User: The target is a bacterial CENP-V/GFA domain-containing protein.

Target sequence: MYKTQPTITGGCQCGAIRYALFEWPESTICHCRMCQKAVGGPFAALSKVRRECFAWTRGQPAAFRSSNAAERQFCRACGTPLAFHYLEDGDSIEVTTGSLDHPADLPPKKNFGVASRLPWIALLVPGGLPEVPPDGSRVIVSRQHPDHETAEWPIPA

Starting minibinder: QTEEEQEDEDFKFFARLLNEINGMSAEEASKVSKAKLKKAGKKGNPKNAPLARLLALVLEHKARQ

Predicted starting complex, target first:
């Protein structure tokens, strides 16, 4: 197992909130109803590190106290769900894997919350549902922050 | 103290430094000591190149505030 400490970055869609991780996270999937609601999807993909290996590097997220024990952090400006952590002396923080600059590098290793797993999840593998090609009839100019750290924000048009 | 343990402590220090800088005004960030910056962003060490780049971009962003 490699011991090299990485520098892994991420943030919200608009770029107002960014963060960095300084160890390889534990990547997981949580199917619980709270995670489904928090991300507006069938599950949350989460990457966990020790708090001491985590930094907010731009801005401060808004927070929602989702239970008596924990809060979820998100970008107030664009809505991107970013993090989950326990309030009382929690030693870890979980970021949403989709908010990382390179989420493909962190394949999940475990499922949690399986009692709430949606019954159609198996259709998401290749070959499960028809693949619809991109339309191509509309020119789309993305307003998404680039998948790397920048000195300038907002990014000039 | 092993090389691995020292590296882990250096990265924890760096994470704390970045959190502190993020909470600073532009003026406060401009006063971050050279010794702290040098420790965090040692030149010539390949393991530190991503750290040095991140720190430089974060500090430049603060300066634009």

Model: Nothing here rests on measurement; every structure and every effect on binding is a prediction.

User: Is the variant with histidine in place of Phe14, serine in place of Ala15 and asparagine in place of Leu54 predicted to bind more strongly?

Model: No, it appears to bind far more weakly, and has no reliable pose. In the starting design, Ala15 of helix 1 and Leu54 of helix 3 pack against the target's Phe22, which Phe14 just grazes. Polar replacements probably suit that aromatic ring poorly, though their effects can't be separated.

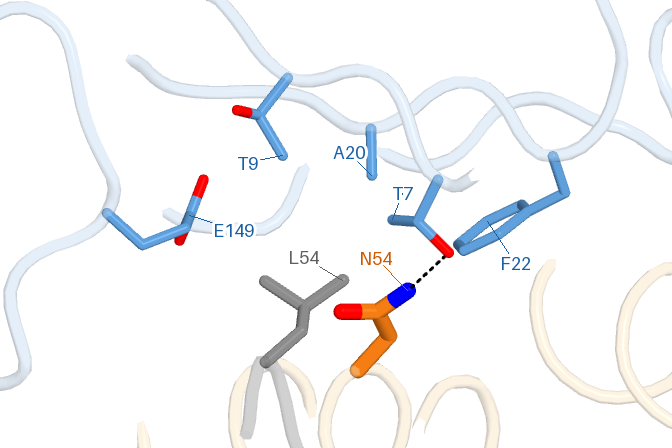
Asparagine (orange) in place of Leu54 (gray), with target residues in blue, including Phe22 and Glu149. The close-ups each come from a single predicted structure, whose polar contacts are dashed; some don't hold up in repeat predictions, and the text doesn't count them.

User: Is isoleucine in place of Leu57 something I'd regret ordering, binding-wise?

Model: Not really; predicted binding is about unchanged. The leucine, in helix 3, rests on the target's Glu149 and Ala151. Isoleucine, equally large and nonpolar, keeps both and adds Thr150 without evident benefit. The starting design stays.

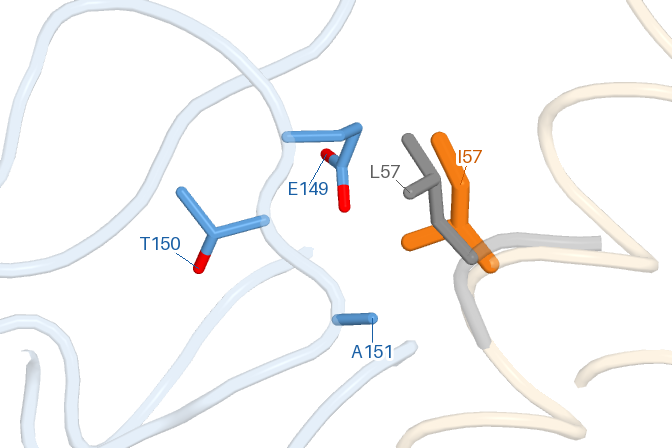
Isoleucine in place of Leu57, beside target Glu149, Thr150 and Ala151.

User: With glutamine in place of Asn22 and asparagine in place of Leu57, does it bind less well than the best design so far?

Model: Yes, far less well in the prediction, which finds no dependable placement. Asn22, in helix 1, hydrogen-bonds to the backbone of the target's Trp56 and Gly59. Glutamine's extra carbon may overshoot those partners, while position 57 gives up a nonpolar packing group.

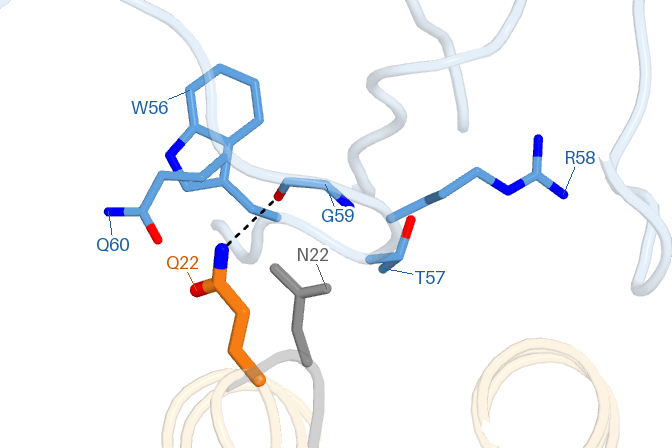
Glutamine in place of Asn22, beside target Trp56 through Gln60.

User: Is stronger binding predicted with alanine in place of Glu7, phenylalanine in place of Leu18 and aspartate in place of Glu60?

Model: No, it appears much weaker, with the pose left uncertain. Leu18, in helix 1, fits against the target's Phe22 and Thr57, where a ring may be too bulky. Shortening Glu7 and Glu60 could also cost their packing on target Gln5 and Ala151, respectively.

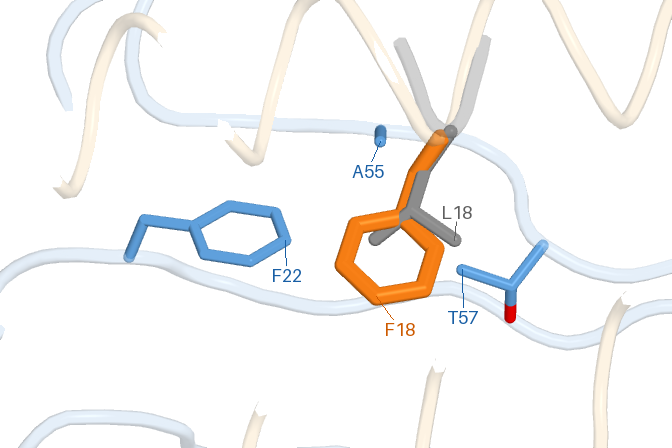
Phenylalanine in place of Leu18, near target Phe22, Ala55 and Thr57.

User: Would I regret ordering arginine in place of Lys47?

Model: No, it improves predicted binding and becomes the best design so far. This loop lysine only brushes the target's Thr4, and arginine makes no lasting contact, so local contacts don't explain the gain. Elsewhere, the binder's His61 and Gln65 pick up target Trp153, while its Asp8 and Asn22 each lose a hydrogen bond.

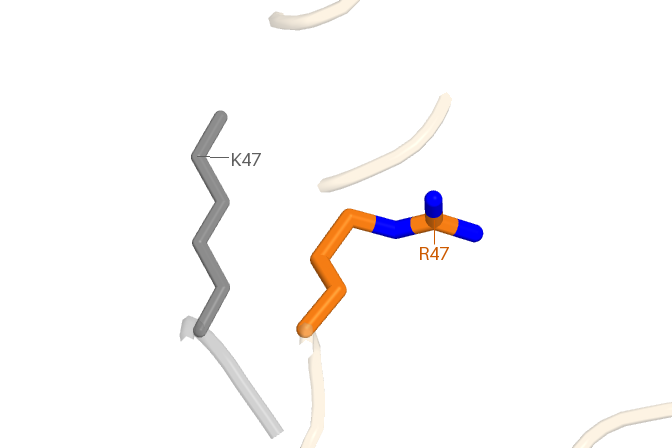
Arginine in place of Lys47, with the old binder laid onto the new pose and no target residue close enough to draw.

User: Does binding drop with isoleucine in place of Leu18, leucine in place of Lys43 and glutamate in place of Pro50?

Model: No, it is predicted to bind better, and all three are carried forward. Ile18 keeps the target's Phe22 and Thr57 and adds Ala55, while the binder's Asn22 regains its hydrogen bond to target Trp56 and forms another to Gln60. Binder positions 43, in a loop, and 50, in helix 3, stay clear of the target. Isoleucine's branched shape may fit more snugly, but no variant tests it alone.

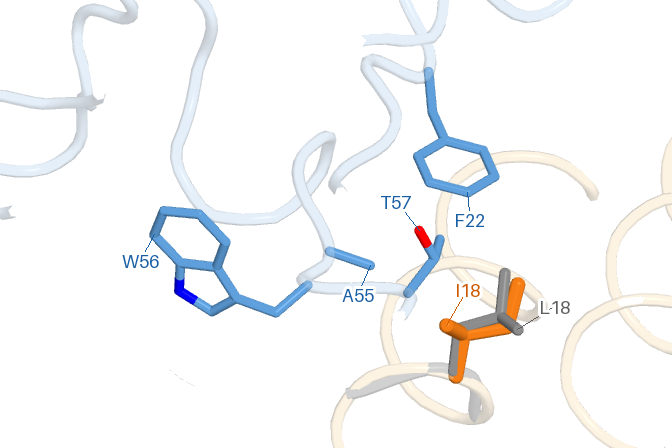
Isoleucine in place of Leu18, among target Phe22, Ala55, Trp56 and Thr57.

User: Are arginine in place of Glu7 and glutamine in place of Glu50 predicted to strengthen binding?

Model: No, the variant appears comparable and isn't kept. Binder position 7, in helix 1, goes from skimming the target's Thr4 to packing on Tyr2, and Gln50 reaches target Pro6. These contacts with the target's N-terminal loop seem to add little.

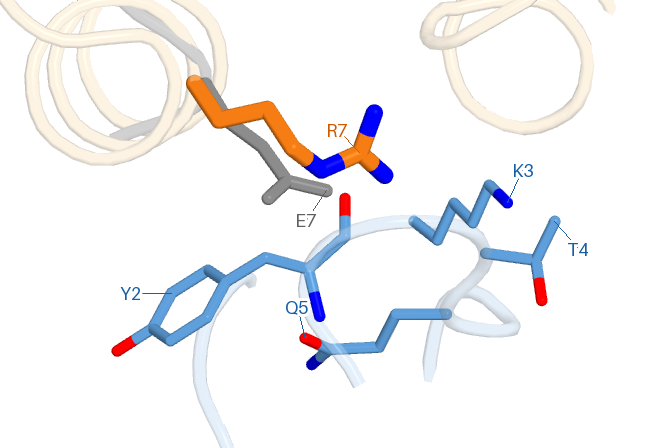
Arginine in place of Glu7, alongside target Tyr2 through Gln5.

User: Would I regret ordering arginine in place of Lys12 with isoleucine in place of Leu54?

Model: Probably; predicted binding gets much worse. Lys12, in helix 1, forms a salt bridge with the target's Glu52, which arginine loses while remaining near the positive target Arg50. Ile54 leaves the target's Phe22 and Glu149 for Thr7. Both substitutions look conservative, yet each gives up a specific contact.

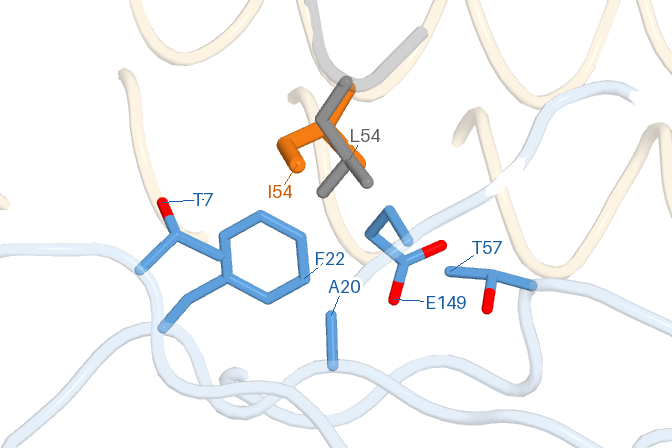
Isoleucine in place of Leu54, near target Thr7, Phe22 and Glu149.

User: Does it bind less well with tyrosine in place of Glu7 and tyrosine in place of Asn19?

Model: Yes, it is expected to bind far less well, and no trustworthy pose emerges. Glu7 hardly meets the target, but Asn19, also in helix 1, hydrogen-bonds to the backbone of the target's Phe54 and Trp56. An amide can both donate and accept along a strand edge, an arrangement tyrosine probably can't reproduce.

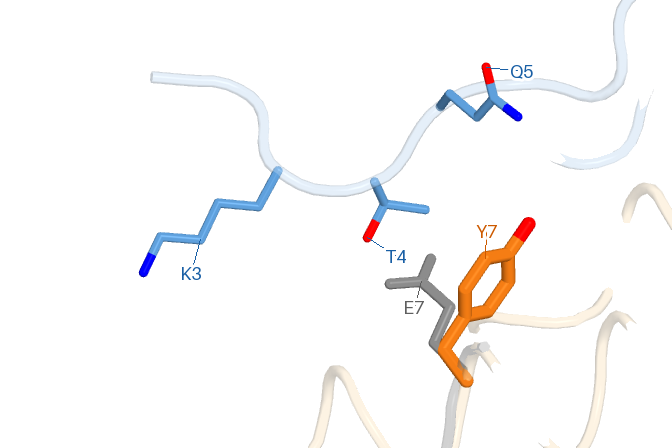
Tyrosine in place of Glu7, laid onto the earlier design's pose near target Lys3, Thr4 and Gln5.

User: Is the variant with asparagine in place of Asp8 and methionine in place of Ala15 predicted to bind more strongly?

Model: No, it appears to bind far more weakly. Neutral Asn8, in helix 1, loses aspartate's salt bridge to the target's Arg50. Met15 keeps target Phe22 but trades Cys53 for Phe54 and Ala55. The binder shifts and its Lys12 leaves target Glu52, perhaps because methionine needs more room than alanine.

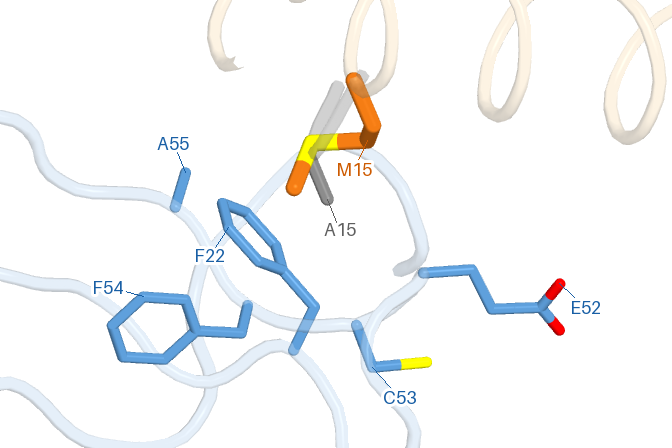
Methionine in place of Ala15, beside target Phe22 and Glu52 through Ala55.

User: Is tryptophan in place of Phe14 an order I'd regret?

Model: Probably; predicted binding gets worse. The larger ring turns a glancing touch on the target's Phe22 into real packing. However, the binder's Asn22 loses its hydrogen bonds to target Trp56 and Gln60, and its Asp8 nears the like-charged target Glu23. Extra bulk may nudge helix 1 out of position.

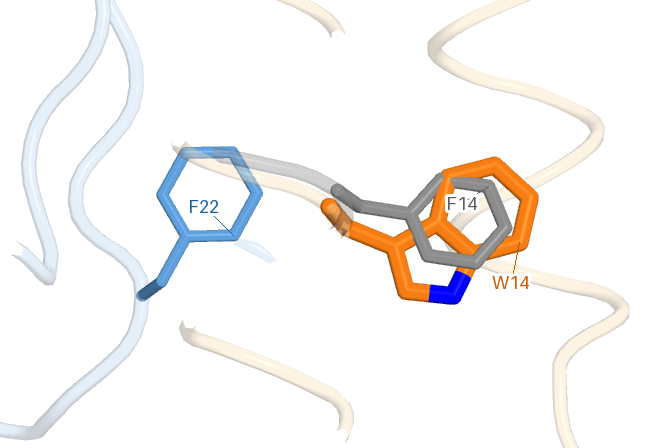
Tryptophan in place of Phe14, next to target Phe22.

User: Does binding fall with tryptophan in place of Phe11, aspartate in place of Asn22 and alanine in place of Glu50?

Model: Yes, steeply according to the prediction, which can't place the binder with any certainty. Phe11, in helix 1, already packs on the target's Phe22, so tryptophan may crowd it. Aspartate lacks the amide hydrogens that Asn22 can offer the target backbone. Glu50 has no stable contact to lose.

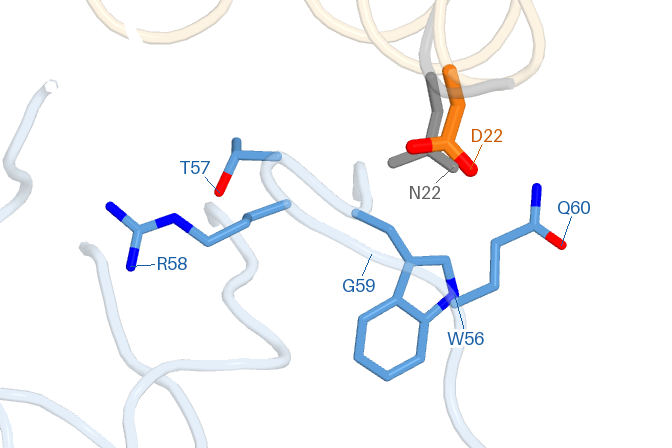
Aspartate in place of Asn22, laid onto the earlier design's pose beside target Trp56 through Gln60.

User: Is binding predicted to be stronger with aspartate in place of Glu4, threonine in place of Asp8 and glutamate in place of Lys12?

Model: No, it appears far weaker, with no convincing pose. Glu4, early in helix 1, is by now free of the target. The other substitutions remove the charges that pair with the target's Arg50 and Glu52, and Glu12 would probably repel the latter.

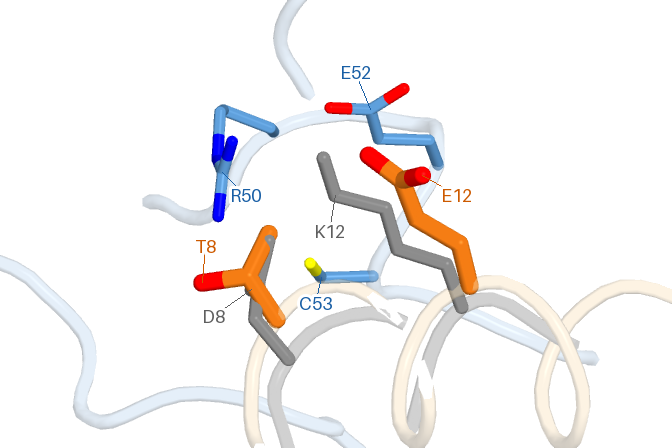
Glutamate in place of Lys12 and threonine in place of Asp8, laid onto the earlier design's pose near target Arg50 and Glu52.

User: Would I regret ordering histidine in place of Glu50 with alanine in place of Leu57?

Model: Probably; predicted binding gets much worse. His50 gains hydrogen bonds to the target's Gln5 and Thr7. But Ala57 no longer reaches target Glu149, and the binder's His61 and Gln65 lose target Ala151 and Trp153, respectively. Loosening the end of helix 3 may outweigh the new bonds.

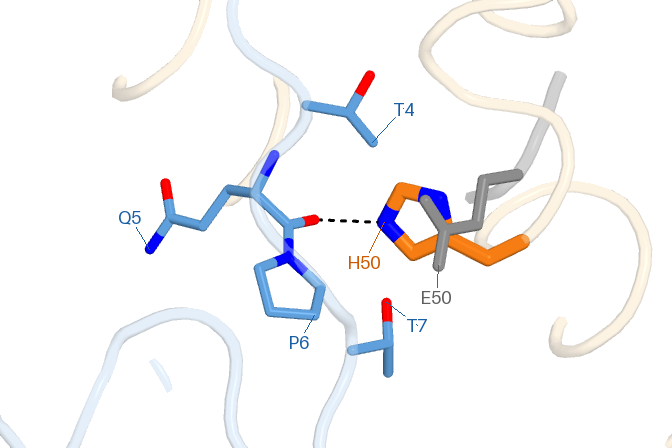
Histidine in place of Glu50, beside target Thr4 through Thr7.

User: With glutamine in place of Glu7 and alanine in place of Phe11, does it bind less well?

Model: No, it is predicted to bind better and becomes the best design so far. Gln7 hydrogen-bonds to the backbone of the target's Lys3. Ala11 still packs on target Phe22, and the binder's Leu54 adds target Thr57. The smaller side chain may let the helices settle, or the new hydrogen bond may be what helps.

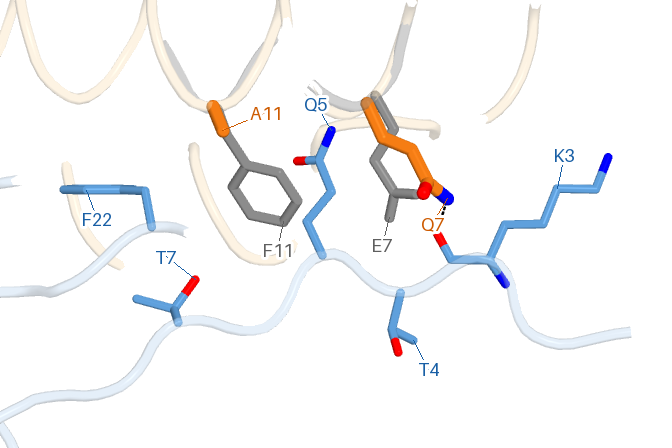
Glutamine in place of Glu7 and alanine in place of Phe11, near target Lys3, Gln5 and Phe22.

User: Is stronger binding predicted with valine in place of each of Phe14, Ala15 and Leu54?

Model: No, it appears far weaker. Val14 loses touch with the target, Val15 adds target Glu52 and Phe54, and Val54 keeps only target Phe22. The binder's Ile18 comes off target Phe22 and Thr57, and its Asn19 loses a backbone hydrogen bond. Plausibly valine is too big at position 15 and too short at 54.

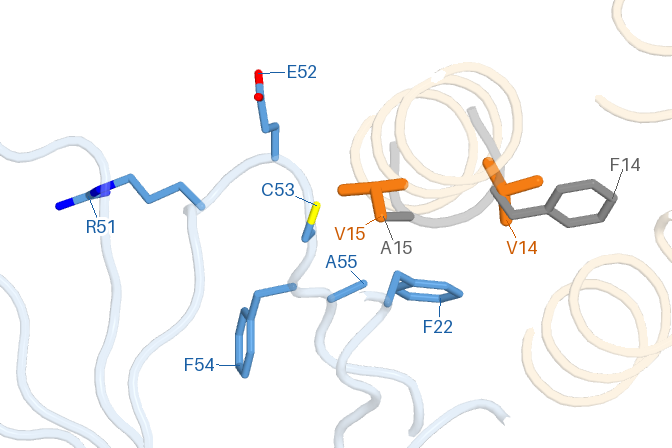
Valine in place of Ala15 and of Phe14, near target Phe22 and Arg51 through Ala55.

User: Would I regret ordering phenylalanine in place of Asp8 with tryptophan in place of Ala15?

Model: Probably; predicted binding gets far worse, and the pose is unresolved. Phenylalanine can't keep the salt bridge to the target's Arg50, and tryptophan is unlikely to fit where a methyl group meets target Phe22 and Cys53.

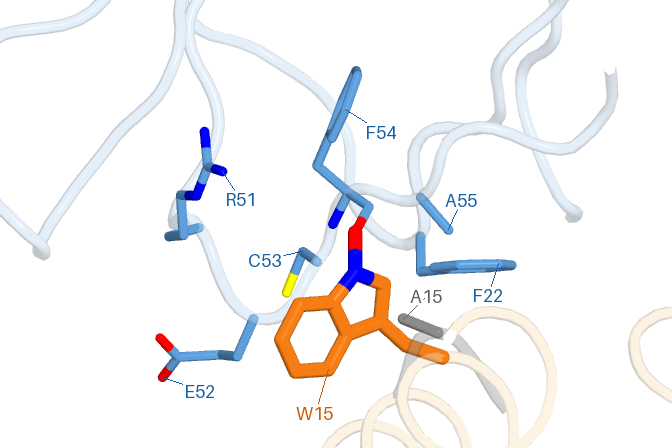
Tryptophan in place of Ala15, near target Phe22 and Arg51 through Ala55.

User: Does it bind less well with aspartate in place of both Asn22 and Val58?

Model: Yes, far less well as modelled, with no credible placement. Aspartate again removes the hydrogen-bond donor at binder position 22. Val58, in helix 3, packs on the target's Thr57, where burying a charge is probably costly.

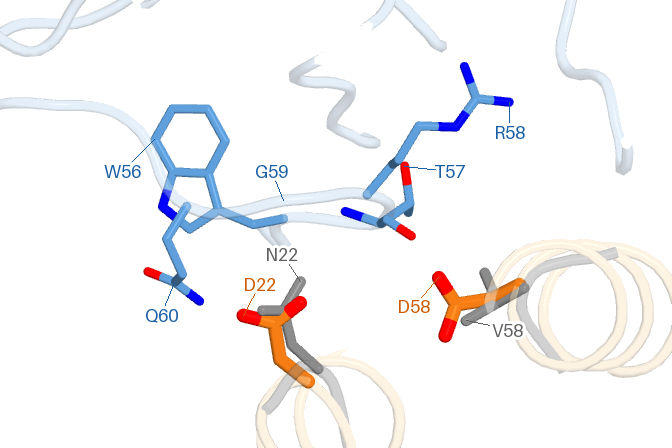
Aspartate in place of Asn22 and of Val58, laid onto the earlier design's pose beside target Trp56 through Gln60.

User: Are leucine in place of Lys34 and valine in place of Asn48 predicted to strengthen binding?

Model: No, the variant appears to bind more weakly. Neither position, in helix 2 and a loop respectively, holds a contact before or after, so any effect seems indirect. The binder's Asn22 and Gln65 lose hydrogen bonds to target Gln60 and Trp153, though its Arg47 gains one to target Gln5.

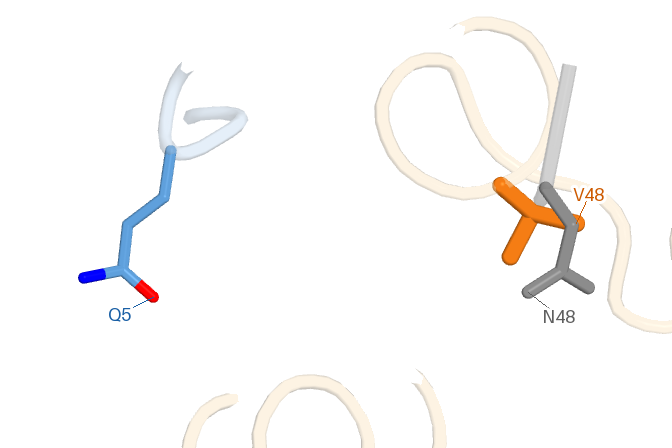
Valine in place of Asn48, near target Gln5.

User: Which design is best overall?

Model: The one carrying Gln7, Ala11, Ile18, Leu43, Arg47 and Glu50. It is predicted to bind far better than the starting design, with a confidently modelled interface.

Its sequence: QTEEEQQDEDAKFFARLINEINGMSAEEASKVSKAKLKKAGKLGNPRNAELARLLALVLEHKARQ

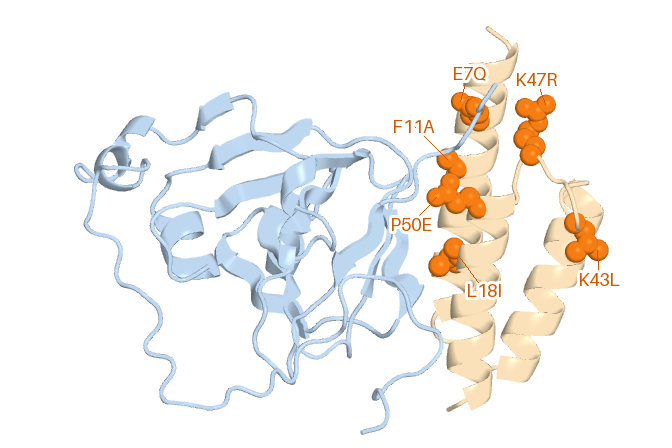
The final complex, with the target pale blue, the binder pale orange and side chains that differ from the start as orange spheres.

User: What does this target want from a binder?

Model: The predictions favor closely fitted nonpolar side chains around the target's Phe22 and Thr57: alanine at binder positions 11 and 15, isoleucine at 18, leucine at 51 and 54, and valine at 58. They favor asparagine at 19 and 22 for hydrogen bonds to the target backbone from Phe54 to Gly59. The binder's Asp8 and Lys12 pair with target Arg50 and Glu52, and its Gln7 reaches the backbone of target Lys3.

Along helix 3, they favor leucine or isoleucine at 57 against target Ala151, with the binder's His61, Arg64 and Gln65 holding target Ala151, Glu152 and Trp153.

They disfavor extra bulk at binder positions 11, 14 and 15, polar residues in the nonpolar patch, and replacing Asn19, Asn22, Leu54 or either charge at 8 and 12. Most of these lessons come from combined substitutions, so individual effects remain inferences, and added contacts alone often bring no predicted gain.